Researcher: The target is small ribosomal subunit protein uS8c from Pentapetalae: MGRRILNDALRTIVNAEKRGFASAELKPISNVMASFLQIMKYRGYIKDFEVHDPHRVGRISVQLLGRVKDCRAITYRQDIKAQHIDSYKARMLPTHQWGYVVITTPNGVLDHEEAIRQNVGGQVLGYFY

The starting nanobody, numbered sequentially along its chain, is: QVQLVESGGGLVQAGGSLRLSCAASGFAFSFYNMGWYRQAPGKQRELVAAISNLGGIKYGDSVKGRFTISRGNAKNTVYLQMNSLSVEDTAVYYCARIYPVGYSGEDPDELNYWGQGTQVTVSS

Folding the sequences together gives this model.
Amino acid sequence: MGRRILNDALRTIVNAEKRGFASAELKPISNVMASFLQIMKYRGYIKDFEVHDPHRVGRISVQLLGRVKDCRAITYRQDIKAQHIDSYKARMLPTHQWGYVVITTPNGVLDHEEAIRQNVGGQVLGYFY
Amino acid sequence: QVQLVESGGGLVQAGGSLRLSCAASGFAFSFYNMGWYRQAPGKQRELVAAISNLGGIKYGDSVKGRFTISRGNAKNTVYLQMNSLSVEDTAVYYCARIYPVGYSGEDPDELNYWGQGTQVTVSS
Repeated sequence: MGRRILNDALRTIVNAEKRGFASAELKPISNVMASFLQIMKYRGYIKDFEVHDPHRVGRISVQLLGRVKDCRAITYRQDIKAQHIDSYKARMLPTHQWGYVVITTPNGVLDHEEAIRQNVGGQVLGYFY
Repeated sequence: QVQLVESGGGLVQAGGSLRLSCAASGFAFSFYNMGWYRQAPGKQRELVAAISNLGGIKYGDSVKGRFTISRGNAKNTVYLQMNSLSVEDTAVYYCARIYPVGYSGEDPDELNYWGQGTQVTVSS
């Protein structure tokens, strides 16, 4: 349920980027989706996002920069230890050194760079590049 | 417009306790990460505690075990319970809407929203 909602939202973003839109509208929404988007904003892949009407159906508007080539959620369970994050990243991202794997860890939702720095592993949420 | 209003600061004797509150408005509070930071005279602003929109919590090393962060999503409020206070805890305490919990040293002012701060003074 939560991973399907996240994956659908990430697909909406990719489609909007391919069409050259300045924004994307996401619904339904979830807290995990907001955590993923916060990392994408932190890493400069989106300009901003705003959550609207959270007590009703709720929606998120995302301001785009044209910098997202792809983003996807992992809908199956994939746990990784901190020492294996680099190899996982190498398999999942293209041959470039760009992009981020997003991981739910005991220290919070982190991208792979921060998870390695903090020496924590966890469950993979998805990736973007 | 994002607003964060801190309260509960003041003067307290060493060994005492204080509870800070931060009332938030102008955004969908439950979807965002919140935190407490502090700045003592002549020092850089430092993380005290952070709480994610998913319930994850991180404490600064100097306050671990003494301070407790919590949030009341129904009241759009984040709290900081401060116990066993010492003179080194004297600082202005700021409530913040912050970027992902756990990102150390990567919290630029332009990416966060800050309250005006509340003074905590611990006397010996």

Modeller: Every structure and every effect on binding here comes from calculation, not experiment.

Researcher: What does Leu54→Arg do in the binder's CDR2?

Modeller: Leu54 rests against target Asn31 and Val32. The mutation is predicted to be very harmful. The binder can no longer be placed reliably, so contacts offer no explanation, though a long, charged side chain may suit this uncharged patch poorly.

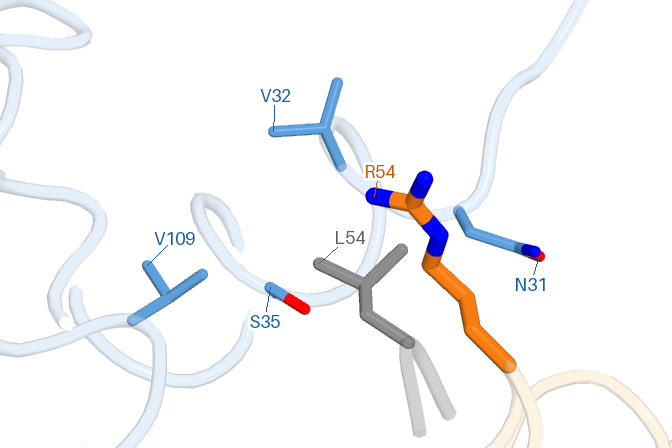
Leu54→Arg near target Asn31 and Val32, with the old side chain gray, the new one orange and target residues blue. Only one of the repeated predictions is pictured each time, with dashes for its possible hydrogen bonds; some don't hold up in repeat predictions, and the text doesn't count them.

Researcher: And its neighbor, Asn53→His?

Modeller: Asn53 hydrogen-bonds to target Ser35 and the backbone of Asn31. The modelled interface deteriorates. Histidine keeps both bonds, but binder Phe31 loses target Ser30 and binder Leu54 loses target Val32, suggesting that the ring displaces its neighbors.

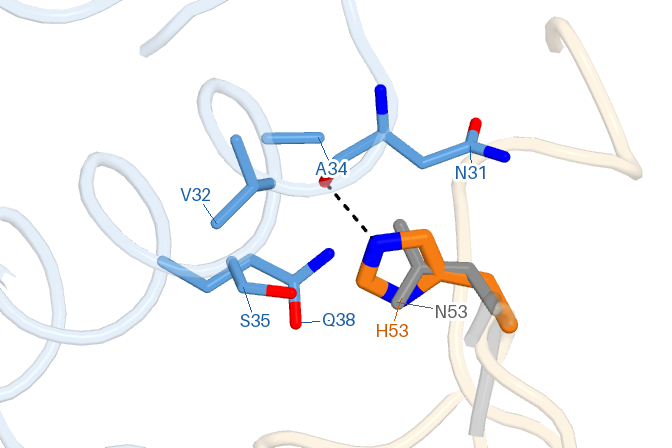
Asn53→His near target Asn31 and Ser35.

Researcher: What about Gly56→Val, also in CDR2?

Modeller: Gly56 has no lasting target contact. Valine is predicted to boost binding greatly, making this the best design so far. It lies against target Asn107 and Gly108, probably reaching a loop that glycine could not. Binder Tyr99 also gains packing against target Gln38 and Phe49.

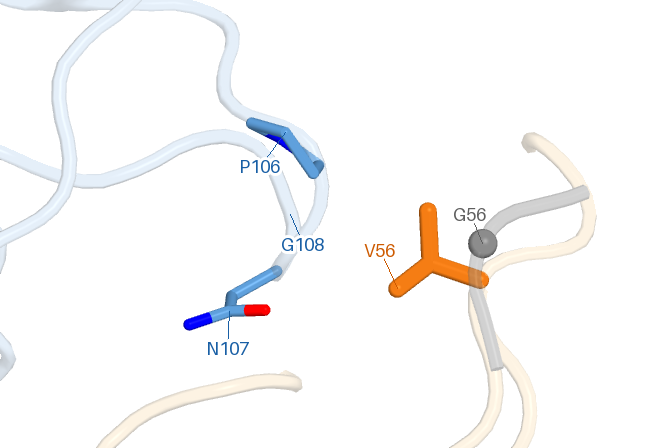
Gly56→Val near target Pro106, Asn107 and Gly108.

Researcher: With Val56 kept, how does Phe31→Leu fare in CDR1?

Modeller: Phe31 covers target Ile29, Ser30, Asn31, Val51 and Pro54. This variant is far less likely to bind, by the model. No dependable binding arrangement emerges; perhaps leucine cannot span the patch as a flat aromatic ring does.

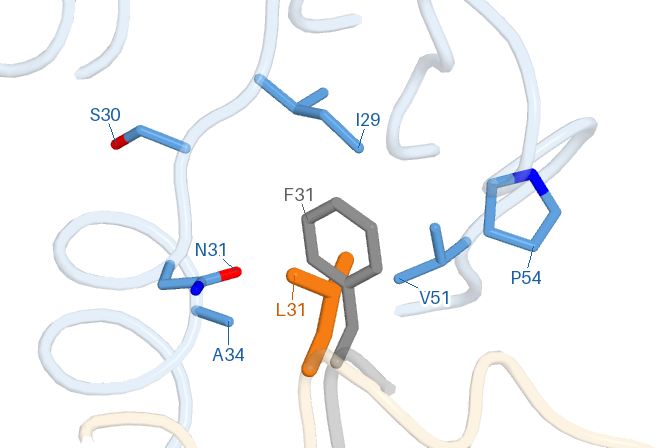
Phe31→Leu near target Ile29, Asn31 and Val51.

Researcher: What about the combination Phe31→Leu/Asn33→His/Tyr99→Asp?

Modeller: Besides Phe31, this changes Asn33 in CDR1, which hydrogen-bonds to target Gln38, and Tyr99 in CDR3, which touches target Gln38, Lys41 and Phe49 and hydrogen-bonds to that lysine. The calculation strongly disfavors the combination, and its placement is uncertain. Since Phe31→Leu is already very damaging alone, the other mutations cannot be judged.

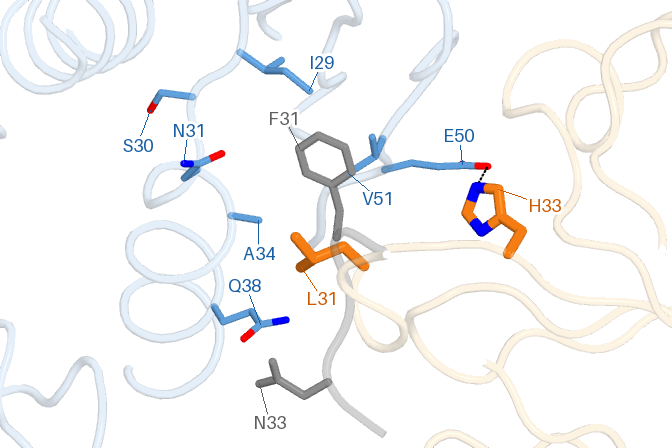
Phe31→Leu/Asn33→His near target Ile29, Gln38 and Val51.

Researcher: And Tyr32→Lys in CDR1?

Modeller: Tyr32 lies against target Phe49 and Val51 and hydrogen-bonds to the latter's backbone. Lysine is predicted to diminish binding sharply. It only grazes target Gln38, and a flexible, charged chain probably replaces the ring poorly on these hydrophobic strand residues.

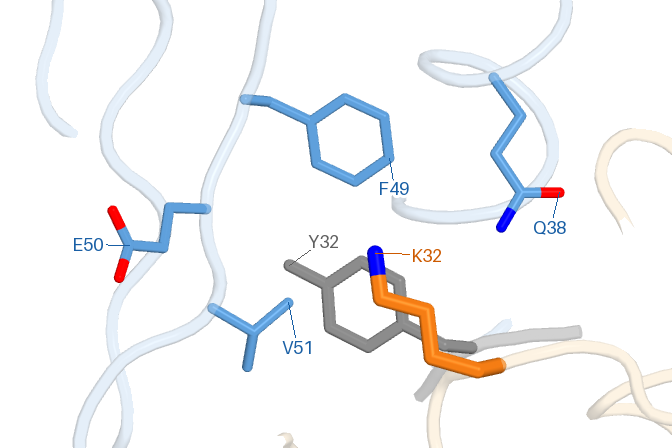
Tyr32→Lys near target Gln38, Phe49 and Val51.

Researcher: What happens with Leu54→Tyr?

Modeller: In the best design so far, Leu54 touches target Asn31. The modelled interface deteriorates severely. With no trustworthy placement, I can only infer that the ring is too bulky for this spot.

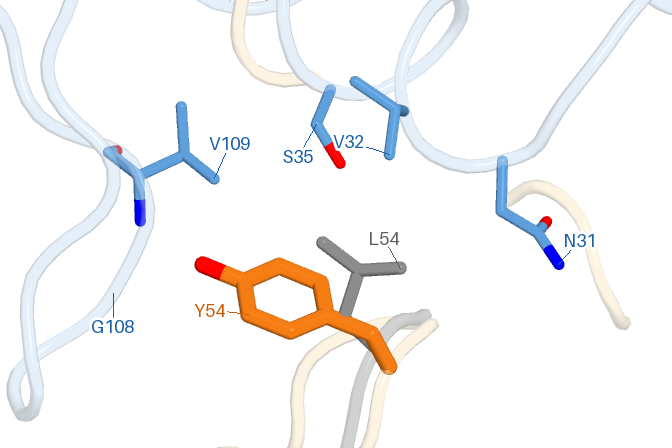
Leu54→Tyr, laid onto the earlier design's pose, near target Asn31, Val32 and Ser35.

Researcher: And Val56→Asn?

Modeller: Val56 sits against target Asn107 and Gly108. The swap is predicted to be harmless but no gain, so valine stays. Asparagine touches the same residues, suggesting that reaching the loop matters more than being hydrophobic.

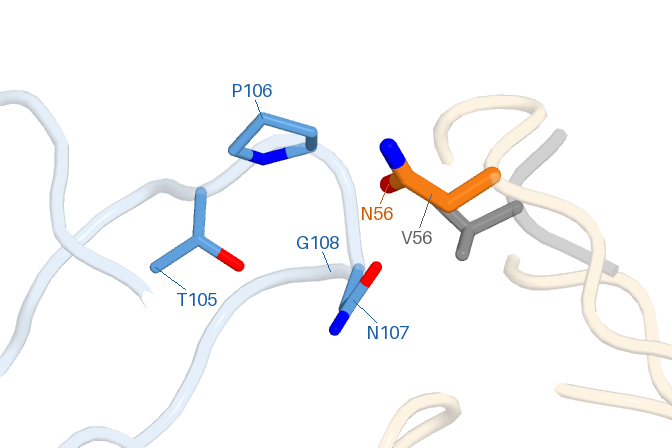
Val56→Asn near target Asn107 and Gly108.

Researcher: How about Ser30→Arg/Pro100→Leu/Glu106→Gly?

Modeller: Binder Ser30 in CDR1 brushes target Asn31. In CDR3, Pro100 rests on target Tyr42, while Glu106 has no stable contact. The set is favored by the calculation and becomes the best design so far.

Leu100 reaches target Gln38 as well as Tyr42, whereas Arg30 still only brushes the target and Gly106 makes no lasting contact. Binder Asn53 and Tyr99 gain hydrogen bonds to target Asn31 and Tyr42, respectively, although packing on target Phe49 is lost. Leucine may fit the helix better, but no mutation can be credited separately.

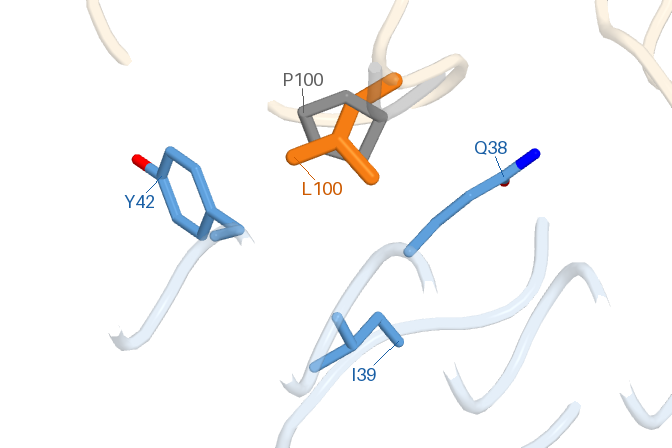
Pro100→Leu near target Gln38, Ile39 and Tyr42.

Researcher: With those three carried forward, what does Phe31→Tyr do?

Modeller: Phe31 now covers target Ile29, Ser30, Asn31, Ala34 and Val51. Predicted binding is about the same, and phenylalanine stays. Tyrosine trades target Ala34 for Asp53 and keeps the rest, so the shared ring probably does the work.

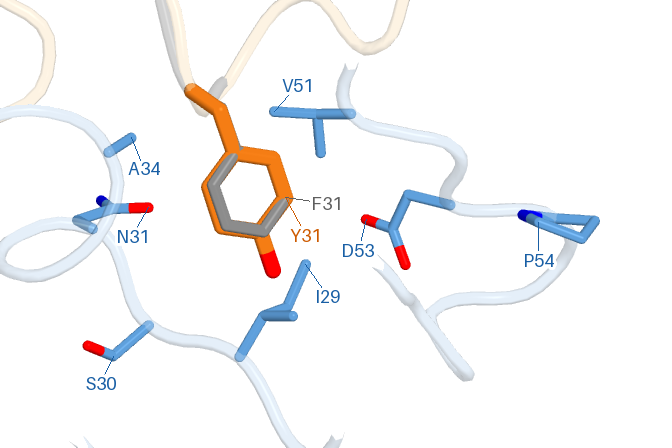
Phe31→Tyr near target Ile29, Ala34, Val51 and Asp53.

Researcher: What about Tyr103→Asp in CDR3?

Modeller: Tyr103 nestles among target Tyr42, Leu110, Asp111 and Glu114, hydrogen-bonding to the side chain and backbone of Asp111. The variant is much less likely to bind, by the model. Aspartate merely skims target Arg117, and binder Asn53 and Tyr99 lose hydrogen bonds. Removing the ring and bringing negative charge near acidic residues probably both contribute.

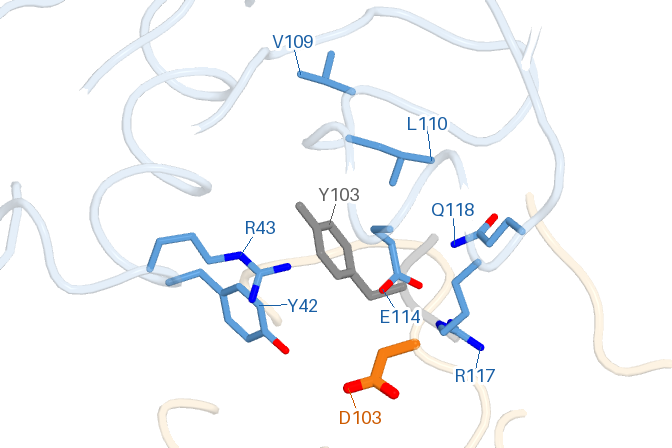
Tyr103→Asp near target Tyr42, Leu110, Glu114 and Arg117.

Researcher: And Tyr103→His?

Modeller: Replacing the same tyrosine, with its bonds to target Asp111, is predicted to be harmful. Histidine still meets target Tyr42, Leu110 and Glu114 but loses Asp111. A smaller ring seems to preserve some packing while lacking the reach of tyrosine's hydroxyl.

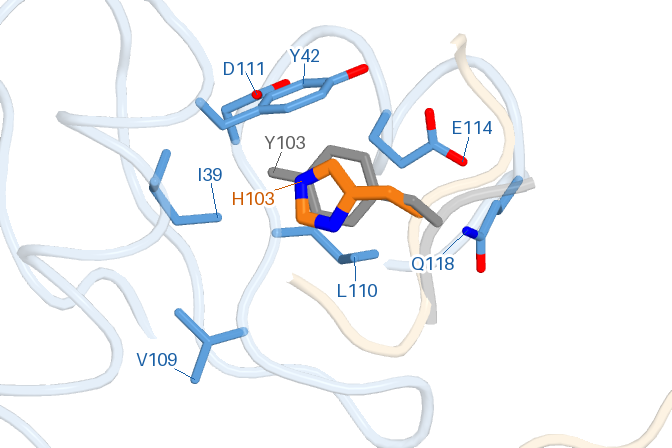
Tyr103→His near target Tyr42, Leu110, Asp111 and Glu114.

Researcher: What comes of Phe31→Trp/Leu54→Asn/Gly102→Trp?

Modeller: Phe31 occupies the patch around target Ile29 and Val51, Leu54 touches target Asn31 and Val32, and the backbone of Gly102 in CDR3 hydrogen-bonds to target Gln118. Together, the mutations are strongly disfavored by the calculation.

Trp31 keeps most of the packing and hydrogen-bonds to target Asp53, but Asn54 and Trp102 make only glancing contacts. The bond to target Gln118 disappears, as do those from binder Asn53 to target Asn31 and Ser35. CDR2 and CDR3 may both loosen, though the blame cannot be apportioned.

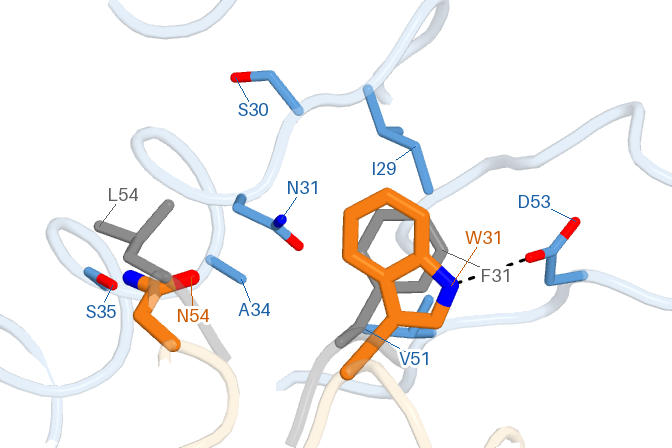
Phe31→Trp/Leu54→Asn near target Asn31, Ser35, Val51 and Asp53.

Researcher: And Val101→Pro in CDR3?

Modeller: Val101 only just reaches target Asn107. Proline is predicted to be helpful and joins the best design so far. It has no persistent target contact; binder Tyr99 regains packing on target Gln38, while binder Tyr32 loses its hydrogen bond to target Val51. These contacts do not explain the gain, though proline might stiffen the loop in a useful shape.

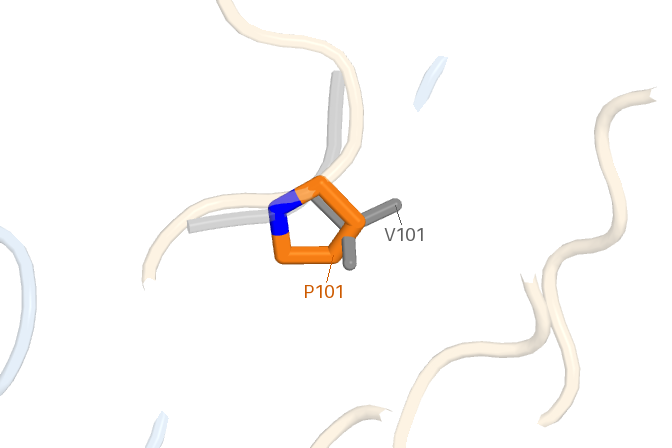
Val101→Pro, with no target residue close enough to be drawn.

Researcher: What does Ser104→Val do in that loop?

Modeller: Ser104 hydrogen-bonds to target Glu114 through both backbone and side chain. The calculation shows no real preference, so serine stays. Valine keeps the backbone bond and leans on target Arg117 and Gln118, which may offset the lost hydroxyl.

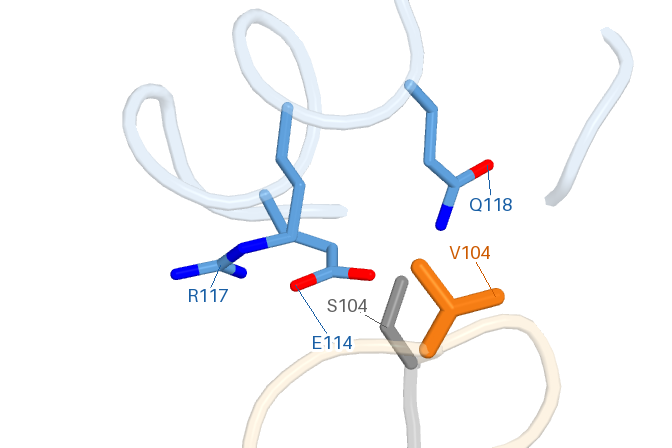
Ser104→Val near target Glu114, Arg117 and Gln118.

Researcher: And Leu54→Val?

Modeller: Leu54 contacts target Asn31 and Val32. Valine is predicted to diminish binding. It retains only target Asn31, probably because it is too short to reach both.

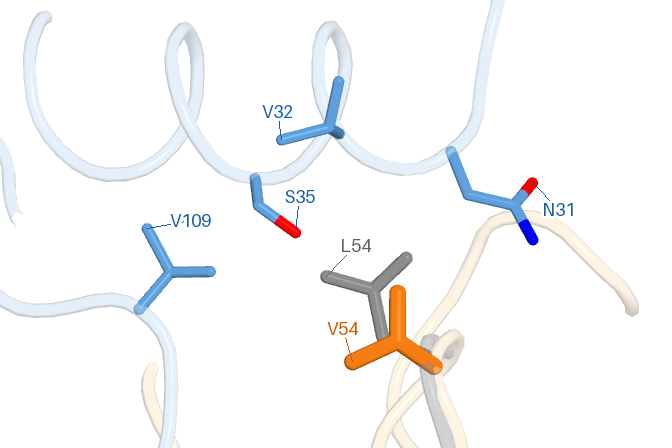
Leu54→Val near target Asn31 and Val32.

Researcher: Which design is best overall?

Modeller: The one carrying Ser30→Arg/Gly56→Val/Pro100→Leu/Val101→Pro/Glu106→Gly. Its interface is confidently predicted, and by the model it is far more likely to bind than the starting nanobody. Its sequence is: QVQLVESGGGLVQAGGSLRLSCAASGFAFRFYNMGWYRQAPGKQRELVAAISNLGVIKYGDSVKGRFTISRGNAKNTVYLQMNSLSVEDTAVYYCARIYLPGYSGGDPDELNYWGQGTQVTVSS

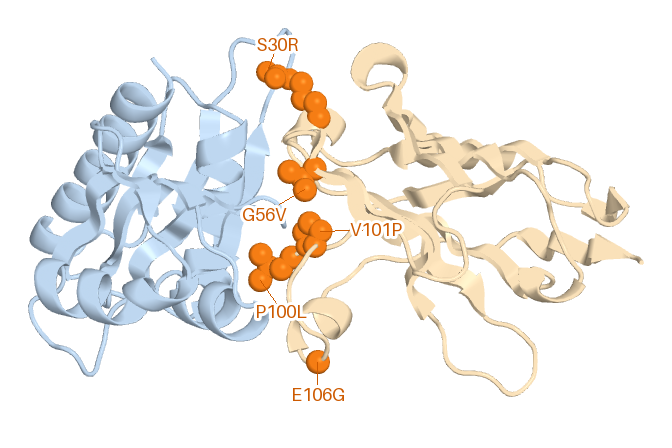
The final complex, with the target pale blue, the binder pale orange and side chains that differ from the start as orange spheres.

Researcher: What does this target want from a binder?

Modeller: The predictions favor aromatic anchors: phenylalanine or tyrosine at binder position 31 over target Ile29 and Val51, tyrosine at 32 beside target Val51, and tyrosine at 103 reaching target Asp111. In CDR2, they favor asparagine at 53 for hydrogen bonding, leucine at 54 against target Asn31 and Val32, and a modest side chain, valine or asparagine, at 56.

In CDR3, the favored design sets Tyr99 and Leu100 against target Gln38 and Tyr42, followed by proline at 101 and glycine at 102, with serine or valine acceptable at 104. Its CDR1 Arg30 forms a modelled salt bridge with target Asp53 but lies near the like-charged target Arg56. Binder positions 30, 99, 100 and 102 change only in combinations, so their individual needs remain uncertain.

The predictions argue against leucine at binder position 31, charged replacements for Tyr32 or Tyr103, histidine at 53 or 103, and arginine, tyrosine or valine at 54.